Scientist: The binder covers a surface of helices and loops on a bacterial 4-hydroxy-4-methyl-2-oxoglutarate aldolase, where glycines and alanines lie among charged side chains.

The target sequence is: MPPQPTADLCDERPDAQVCDPVLSAFGGTAAFSGRIATVTVTEDNALVRAVLERPGEGRVLVVDGGGNERCAFFGGGLAAVAAGSGWAGVVVNGAVRDVAEMADQPVGVRALAVYPRRGAGGDRGREGGTCRFAGVTFREGEWLVADADGVVVLPVSP

The starting minibinder, 63 residues long, is: DRMNERERAATAFFARRARRLPPDGAFDELEHAIEVARRNGNSRAYIRELQRLLRQAKREAAQ

Computed backbone of the complex, before any changes:
Amino acid sequence: MPPQPTADLCDERPDAQVCDPVLSAFGGTAAFSGRIATVTVTEDNALVRAVLERPGEGRVLVVDGGGNERCAFFGGGLAAVAAGSGWAGVVVNGAVRDVAEMADQPVGVRALAVYPRRGAGGDRGREGGTCRFAGVTFREGEWLVADADGVVVLPVSP
Amino acid sequence: DRMNERERAATAFFARRARRLPPDGAFDELEHAIEVARRNGNSRAYIRELQRLLRQAKREAAQ
Repeated sequence: MPPQPTADLCDERPDAQVCDPVLSAFGGTAAFSGRIATVTVTEDNALVRAVLERPGEGRVLVVDGGGNERCAFFGGGLAAVAAGSGWAGVVVNGAVRDVAEMADQPVGVRALAVYPRRGAGGDRGREGGTCRFAGVTFREGEWLVADADGVVVLPVSP
Repeated sequence: DRMNERERAATAFFARRARRLPPDGAFDELEHAIEVARRNGNSRAYIRELQRLLRQAKREAAQ
């Protein structure tokens, strides 16, 4: 079932945070929502994969890649992993790749850019905590809603 | 016990990926996917389909 529209949430919830209009939509699901899980990485998607391999429980993973648009933190393979593990979607502060393959998976994706090269690896990132980007603070356990009109974050379920 | 829509989409990806990888890579990918599916409690049908893909990849590599 699609989530409540983001426009309606903005009208009804004065505490809604609205992402700046800098995130593009990918993946096979146009509208999605779920509780937030976070991961922070520098040019490495190994932790992103490890987290997505756990039961998603309908959550949305927020991947903070530091705004790096010259490194894909997510793609077709991880979209299949996310689908198989039960994640509703992923929001990436960084680039993604495999646009066509992601569209074949019933997960929602938001990202800053498309870039065909993935990260070479490096230091392990950090799982959990708070991320800030697109004018919004993403906290573990809060609720994210995305649709054609944008991305909003709520402190409690809509 | 039946595969859901998400599980079906994931199997399609793994089938295509296995055909593009060298045999050792295909075996490793599918074995890992099976382990993950078991840990997560995915449907029996999903796990059996991944196992079928692994057997198919092994048969094709032996030809």

What kind of evidence do we have?

Colleague: All the structures and binding outcomes here come from a structure prediction model, and none is measured.

Scientist: Then take the binder mutation Gly25Glu, in helix 2.

Colleague: Gly25 has no lasting contact with the target. Predicted binding is far stronger with glutamate, so this mutant becomes the baseline, the design that later mutants build on and are compared with. Glu25 makes no steady contact either, so contacts don't explain the gain. Glutamate may stabilize the helix better than flexible glycine.

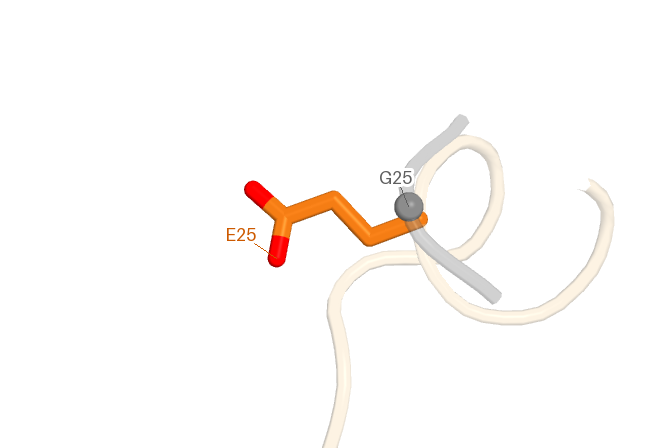
Gly25Glu, with the old residue gray and the new orange; target residues, otherwise blue, are too distant to appear. In every panel, a dashed line is a polar contact in that particular model; the text follows the consensus of the predictions, so the two can differ.

Scientist: What about His32Glu, in the same helix?

Colleague: His32 rests against the target's Glu53 and hydrogen-bonds to it. The mutant ranks far worse, and the model cannot place it reliably. Probably a hydrogen bond has given way to repulsion between acids.

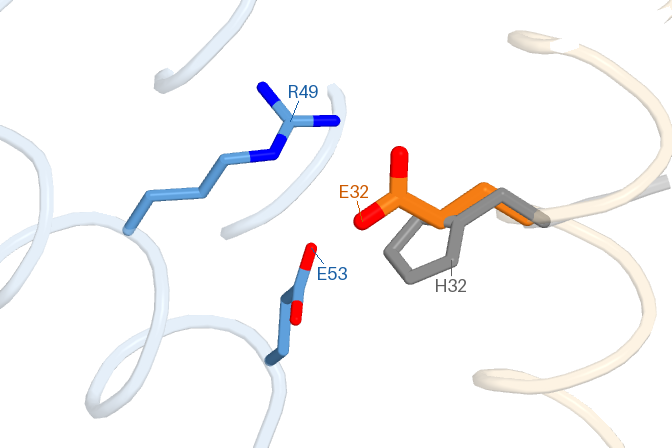
His32Glu beside the target's Arg49 and Glu53.

Scientist: And Ala9Ser, in helix 1?

Colleague: Ala9 nestles against the target's Gln105 and Pro106, with a backbone hydrogen bond to Gln105. Serine is predicted to be very harmful, leaving no dependable binding arrangement. The spot may be too snug even for an added hydroxyl, which is also costly to bury.

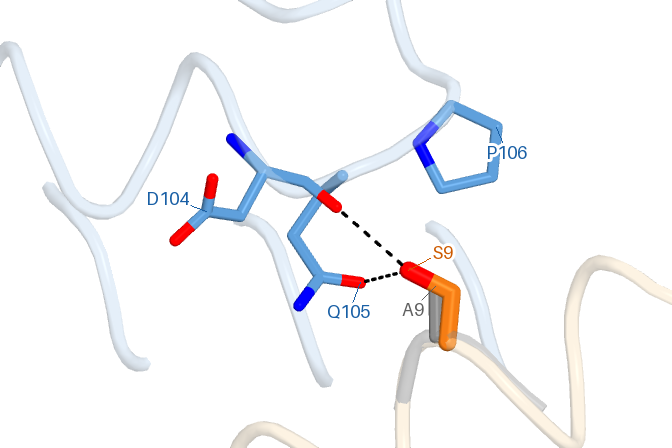
Ala9Ser with the target's Asp104, Gln105 and Pro106.

Scientist: Suppose Ala10Ser and Arg16Glu come together in helix 1.

Colleague: Ala10 grazes the target's Ala80, Gly84 and Gln105, while Arg16 forms a salt bridge with its Asp104. By the model, this mutant is much less likely to bind. Its placement is uncertain. An acid facing Asp104 is a plausible cause, but the serine could contribute too.

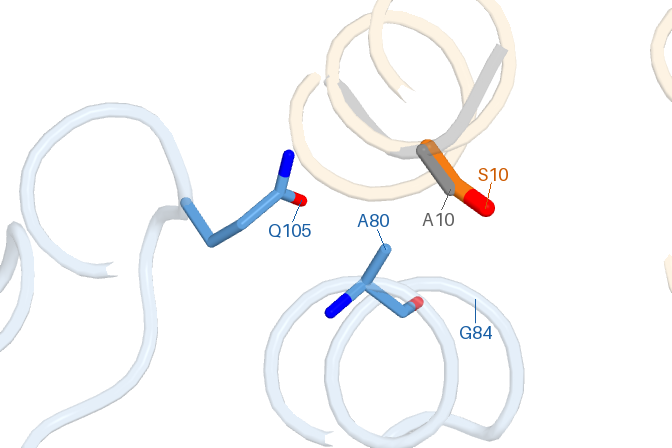
Ala10Ser, overlaid on the earlier pose, near the target's Ala80, Gly84 and Gln105.

Scientist: How does Ala9Leu fare?

Colleague: It replaces the methyl group lying against the target's Gln105 and Pro106. The modelled interaction gets far weaker, and no convincing complex emerges. Leucine is nonpolar like alanine, so size is the likely problem.

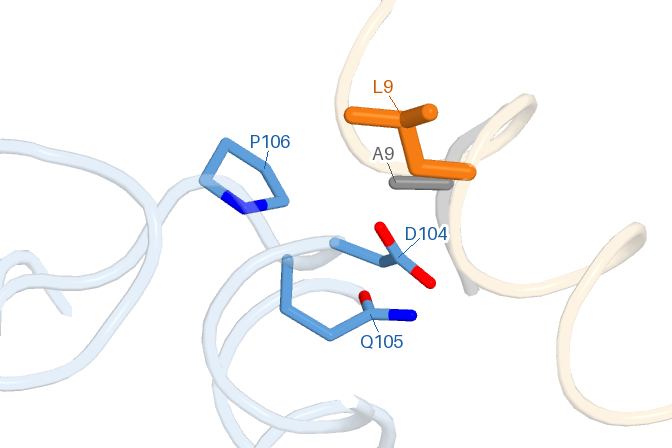
Ala9Leu beside the target's Asp104, Gln105 and Pro106.

Scientist: What happens with Ala10Phe plus His32Phe?

Colleague: Ala10 lightly touches the target's Ala80, Gly84 and Gln105, and His32 hydrogen-bonds to its Glu53. The pair ranks far worse, with no trustworthy pose. A ring could crowd position 10, and phenylalanine cannot supply histidine's hydrogen bond, but these effects can't be separated.

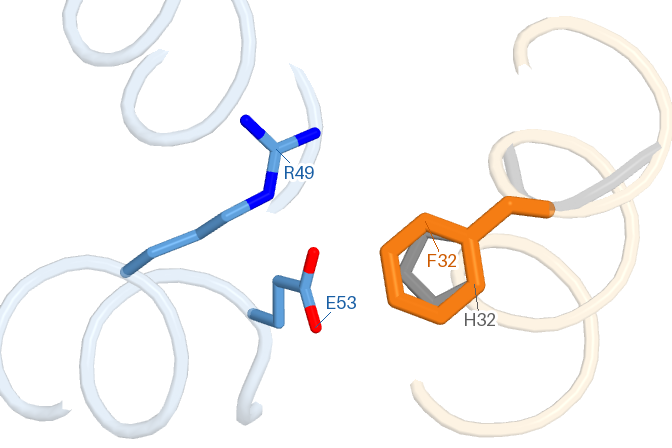
His32Phe, overlaid on the earlier pose, with the target's Arg49 and Glu53.

Scientist: And Arg6His, early in helix 1?

Colleague: Arg6 lies against the target's Ala83 and Pro106 and hydrogen-bonds to the backbone of its Trp87 and Pro106. Predicted binding is weaker. Histidine keeps those contacts except the bond to Trp87, and its rigid ring may fit less easily than a flexible chain.

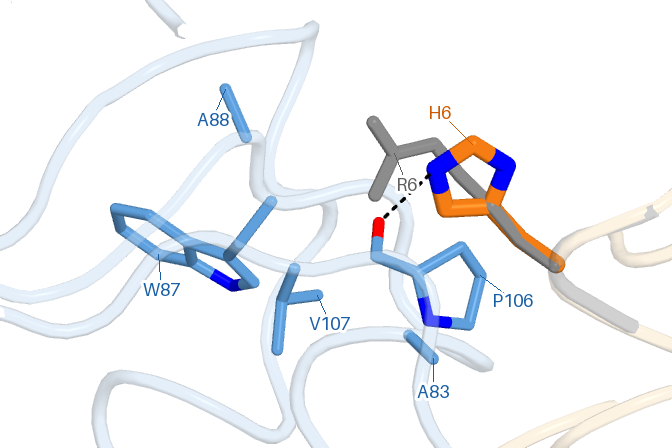
Arg6His among the target's Ala83, Trp87 and Pro106.

Scientist: What does Arg8Val do?

Colleague: Arg8, also in helix 1, has no steady partner on the target. The mutation is predicted to be harmless, ranking about the same, and is not carried forward. Valine finds no partner either, which suggests this side chain matters little to the interface.

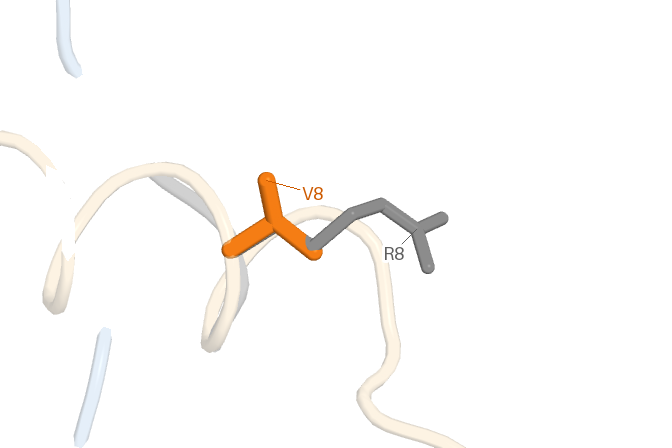
Arg8Val, with no target residue near enough to draw.

Scientist: How about Ala9Arg?

Colleague: This is again the alanine tucked against the target's Gln105 and Pro106. The mutant ranks far worse and has no well-defined position on the target. Although the target's acidic Asp104 is nearby, there seems to be no room for arginine.

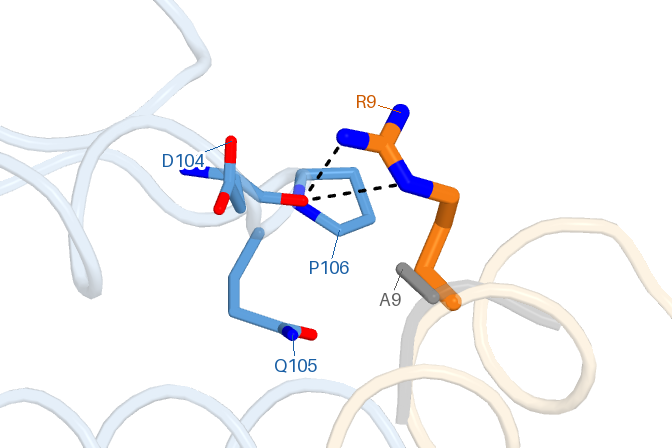
Ala9Arg near the target's Asp104, Gln105 and Pro106.

Scientist: And Arg6Phe?

Colleague: The arginine leans on the target's Ala83 and Pro106 and bonds to the target's backbone. With phenylalanine the modelled interaction gets much weaker, and the pose is unreliable. A stiff, bulky ring probably crowds the site while offering no hydrogen bond in return.

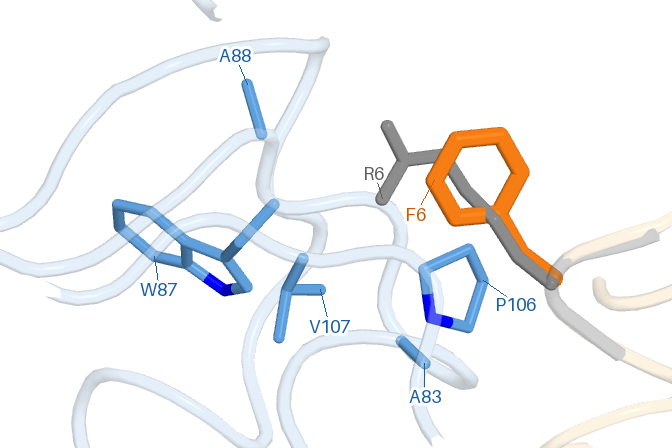
Arg6Phe with the target's Ala83, Trp87 and Pro106.

Scientist: What of Phe13His, midway along helix 1?

Colleague: Phe13 covers the target's Gly76, Gly77 and Ala80. Histidine is predicted to be very harmful, and the model settles on no clear complex. Those small residues likely form a flat patch that suits a nonpolar ring better than a smaller, polar one.

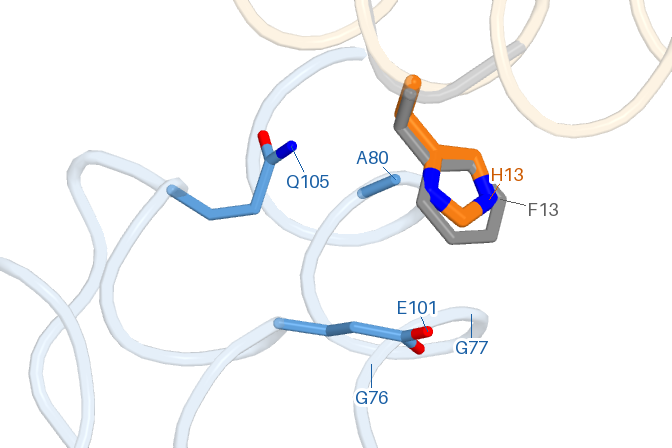
Phe13His by the target's Gly76, Gly77 and Ala80.

Scientist: Take Arg6Val together with Phe13Tyr.

Colleague: Arg6 reaches the target's Ala83, Trp87 and Pro106, and Phe13 sits on that glycine-rich patch. The model rates this mutant far less likely to bind and cannot position it with confidence. Branched valine may suit the helix poorly, or tyrosine's hydroxyl may be hard to accommodate. Neither is tested alone.

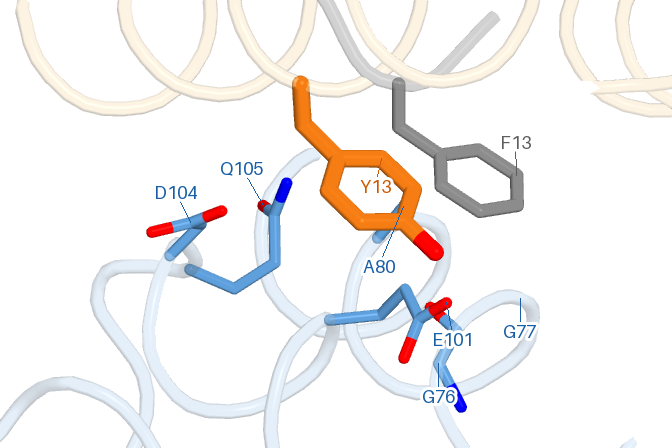
Phe13Tyr near the target's Gly76, Gly77, Ala80 and Glu101.

Scientist: And Arg6Gly?

Colleague: That removes the side chain meeting the target's Ala83, Trp87 and Pro106. Predicted binding is far stronger, and the mutation joins Gly25Glu in the baseline. Gly6 only brushes the target's Ala83, Gly84 and Pro106, so new contacts don't account for it. Perhaps the spot is cramped: rings fit badly, arginine bends to fit, and glycine lets the helix settle.

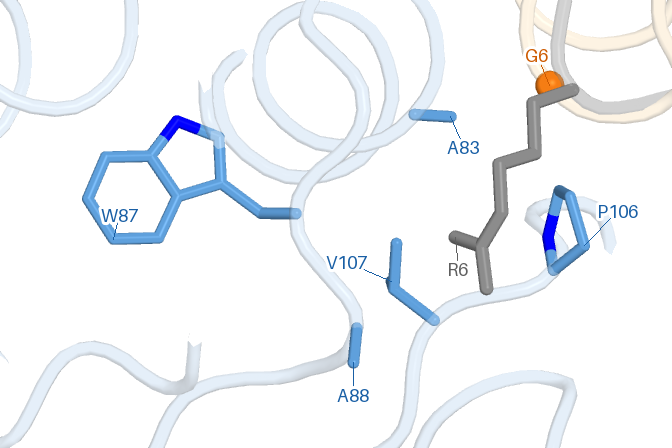
Arg6Gly beside the target's Ala83, Trp87 and Pro106.

Scientist: How does Arg16Lys compare with that baseline?

Colleague: Arg16 makes the salt bridge to the target's Asp104. The ranking is essentially unchanged, and the baseline keeps arginine. Lysine only just reaches Asp104, so a nearby positive charge may be enough without a firm bridge.

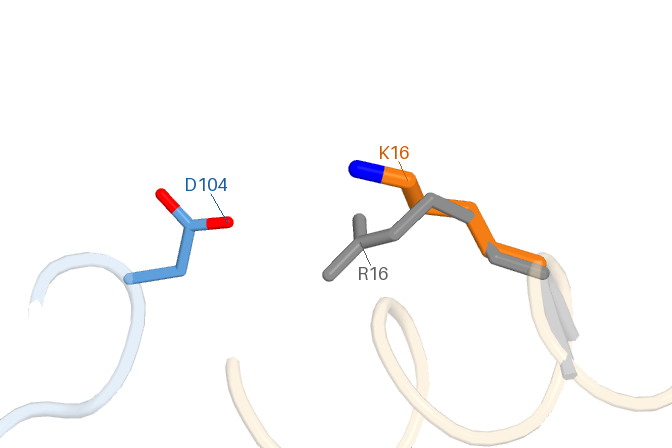
Arg16Lys with the target's Asp104.

Scientist: What does Ala9Leu do now that the binder has Gly6?

Colleague: Ala9 still sits against the target's Gln105 and Pro106. Leucine again ranks far worse, with no credible pose. Removing the nearby arginine apparently makes no room at position 9.

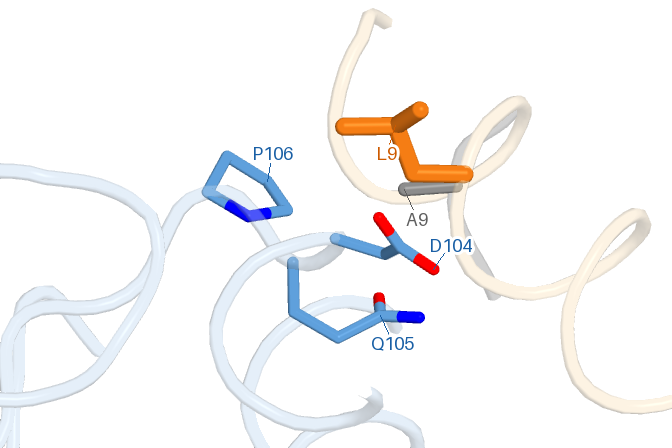
Ala9Leu next to the target's Asp104, Gln105 and Pro106.

Scientist: And Val36Leu, in helix 2?

Colleague: Val36 presses against the target's Glu53. The modelled interaction gets weaker. Leucine keeps that contact, but the binder's Asn40 loses its packing against the target's Arg54 and its hydrogen bond to the target's Ser85. The longer side chain may nudge this end of the helix away.

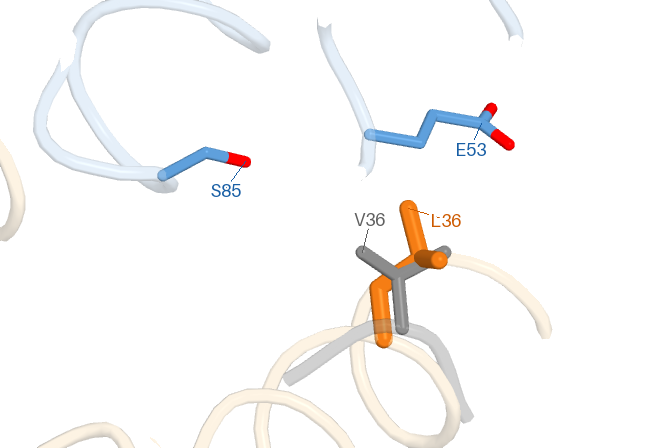
Val36Leu with the target's Glu53 and Ser85.

Scientist: What about Ala33Leu in helix 2 with Ala45Gly in helix 3?

Colleague: Neither alanine contacts the target consistently. The pair is predicted to be helpful, and both enter the baseline. Leu33 skims the target's Arg49, while Gly45 has no steady contact. The binder's Ala10 and Phe14 gain packing against the target's Ala80, and its Phe13 against the target's Glu101, though its Asn40 loses the bond to the target's Ser85. Helix 1 may be seated more closely, but neither mutation can take the credit alone.

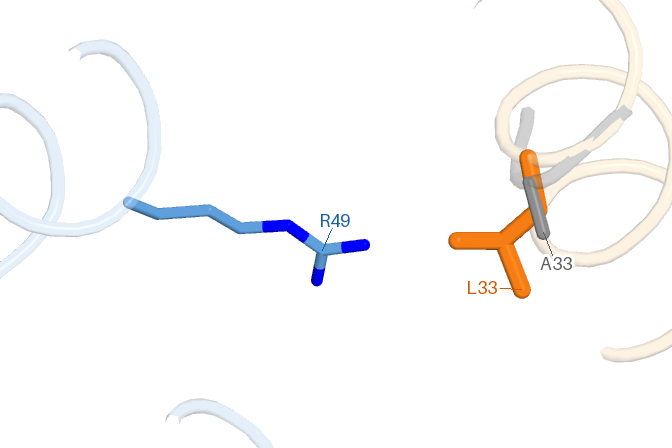
Ala33Leu near the target's Arg49.

Scientist: And His32Asp?

Colleague: His32 is still hydrogen-bonded to the target's Glu53. Predicted binding is far weaker. The binder shifts, leaving Asp32 against the target's Glu57. Its Phe14 comes off the target's Val81, and its Glu29 loses a salt bridge to the target's Arg49. As with glutamate here, repulsion from Glu53 is the likely cause.

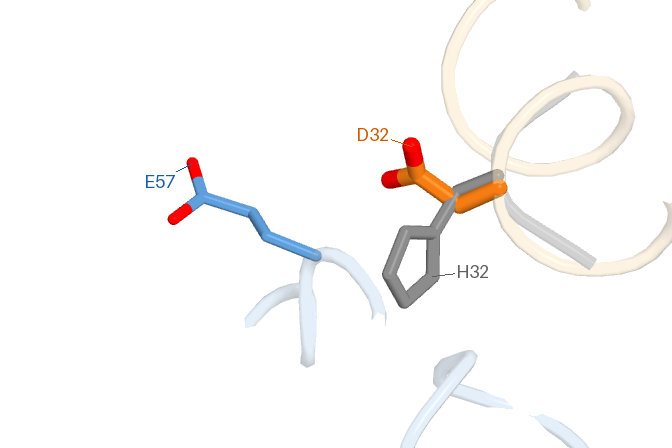
His32Asp by the target's Glu57, with the old binder overlaid on the new pose.

Scientist: How about Asn40Ile with Tyr46Ser?

Colleague: Asn40, in helix 2, hydrogen-bonds to the backbone of the target's Glu53 and rests on its Arg54 and Pro55. Tyr46, in helix 3, grazes the target's Gly84. The mutant ranks far worse and cannot be placed reliably. Isoleucine's side chain cannot make that hydrogen bond, though losing the tyrosine might also unsettle the binder's fold.

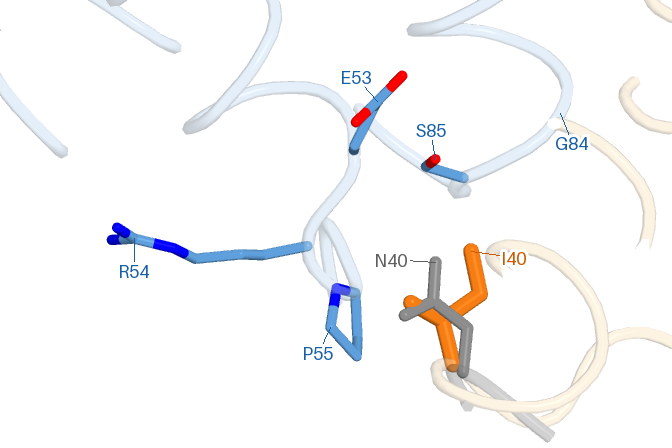
Asn40Ile, overlaid on the earlier pose, with the target's Glu53, Arg54 and Pro55.

Scientist: Which design comes out best overall?

Colleague: The one carrying Arg6Gly, Gly25Glu, Ala33Leu and Ala45Gly. It ranks far better than the start, and its interface is predicted with confidence.

Its sequence is: DRMNEGERAATAFFARRARRLPPDEAFDELEHLIEVARRNGNSRGYIRELQRLLRQAKREAAQ

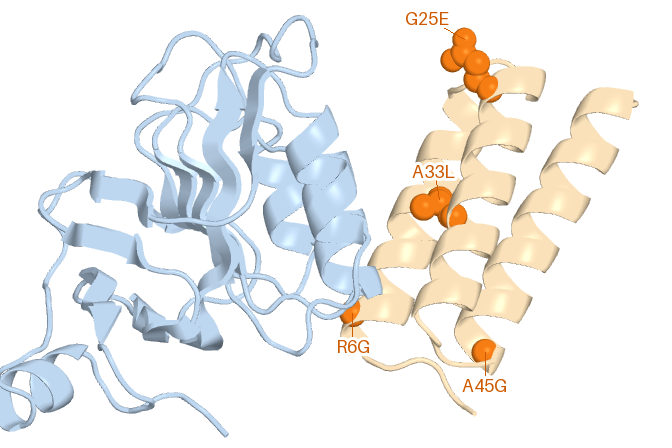
The final complex, with the target pale blue, the binder pale orange and the side chains that differ from the start as orange spheres.

Scientist: So what does this target want from a binder?

Colleague: The predictions favor two helices lying close against it. In binder helix 1, they favor glycine at 6, alanine at 9 against the target's Gln105 and Pro106, and phenylalanine at 13 over its Gly76, Gly77 and Ala80. The binder's Ala10 and Phe14 extend that nonpolar packing. Positive charges at 16 and 20 face the target's Asp104 and Glu101, with lysine serving about as well as arginine at 16.

In helix 2, they favor histidine at 32 and compact valine at 36 against the target's Glu53. The binder's Asn40 and the loop residue Asn42 hydrogen-bond to the target's backbone, and its Glu29 pairs with the target's Arg49, though none of these is mutated alone. With little or no direct contact, glutamate at 25 is favored, as is leucine at 33 combined with glycine at 45.

By the model, the things to avoid are anything larger than alanine at 9, rings at 6, histidine at 13, acids at 32 and leucine at 36. Fit appears to matter more than added contacts, since a side chain can make hydrogen bonds, as the binder's Arg6 does, and the design can still rank far better without it.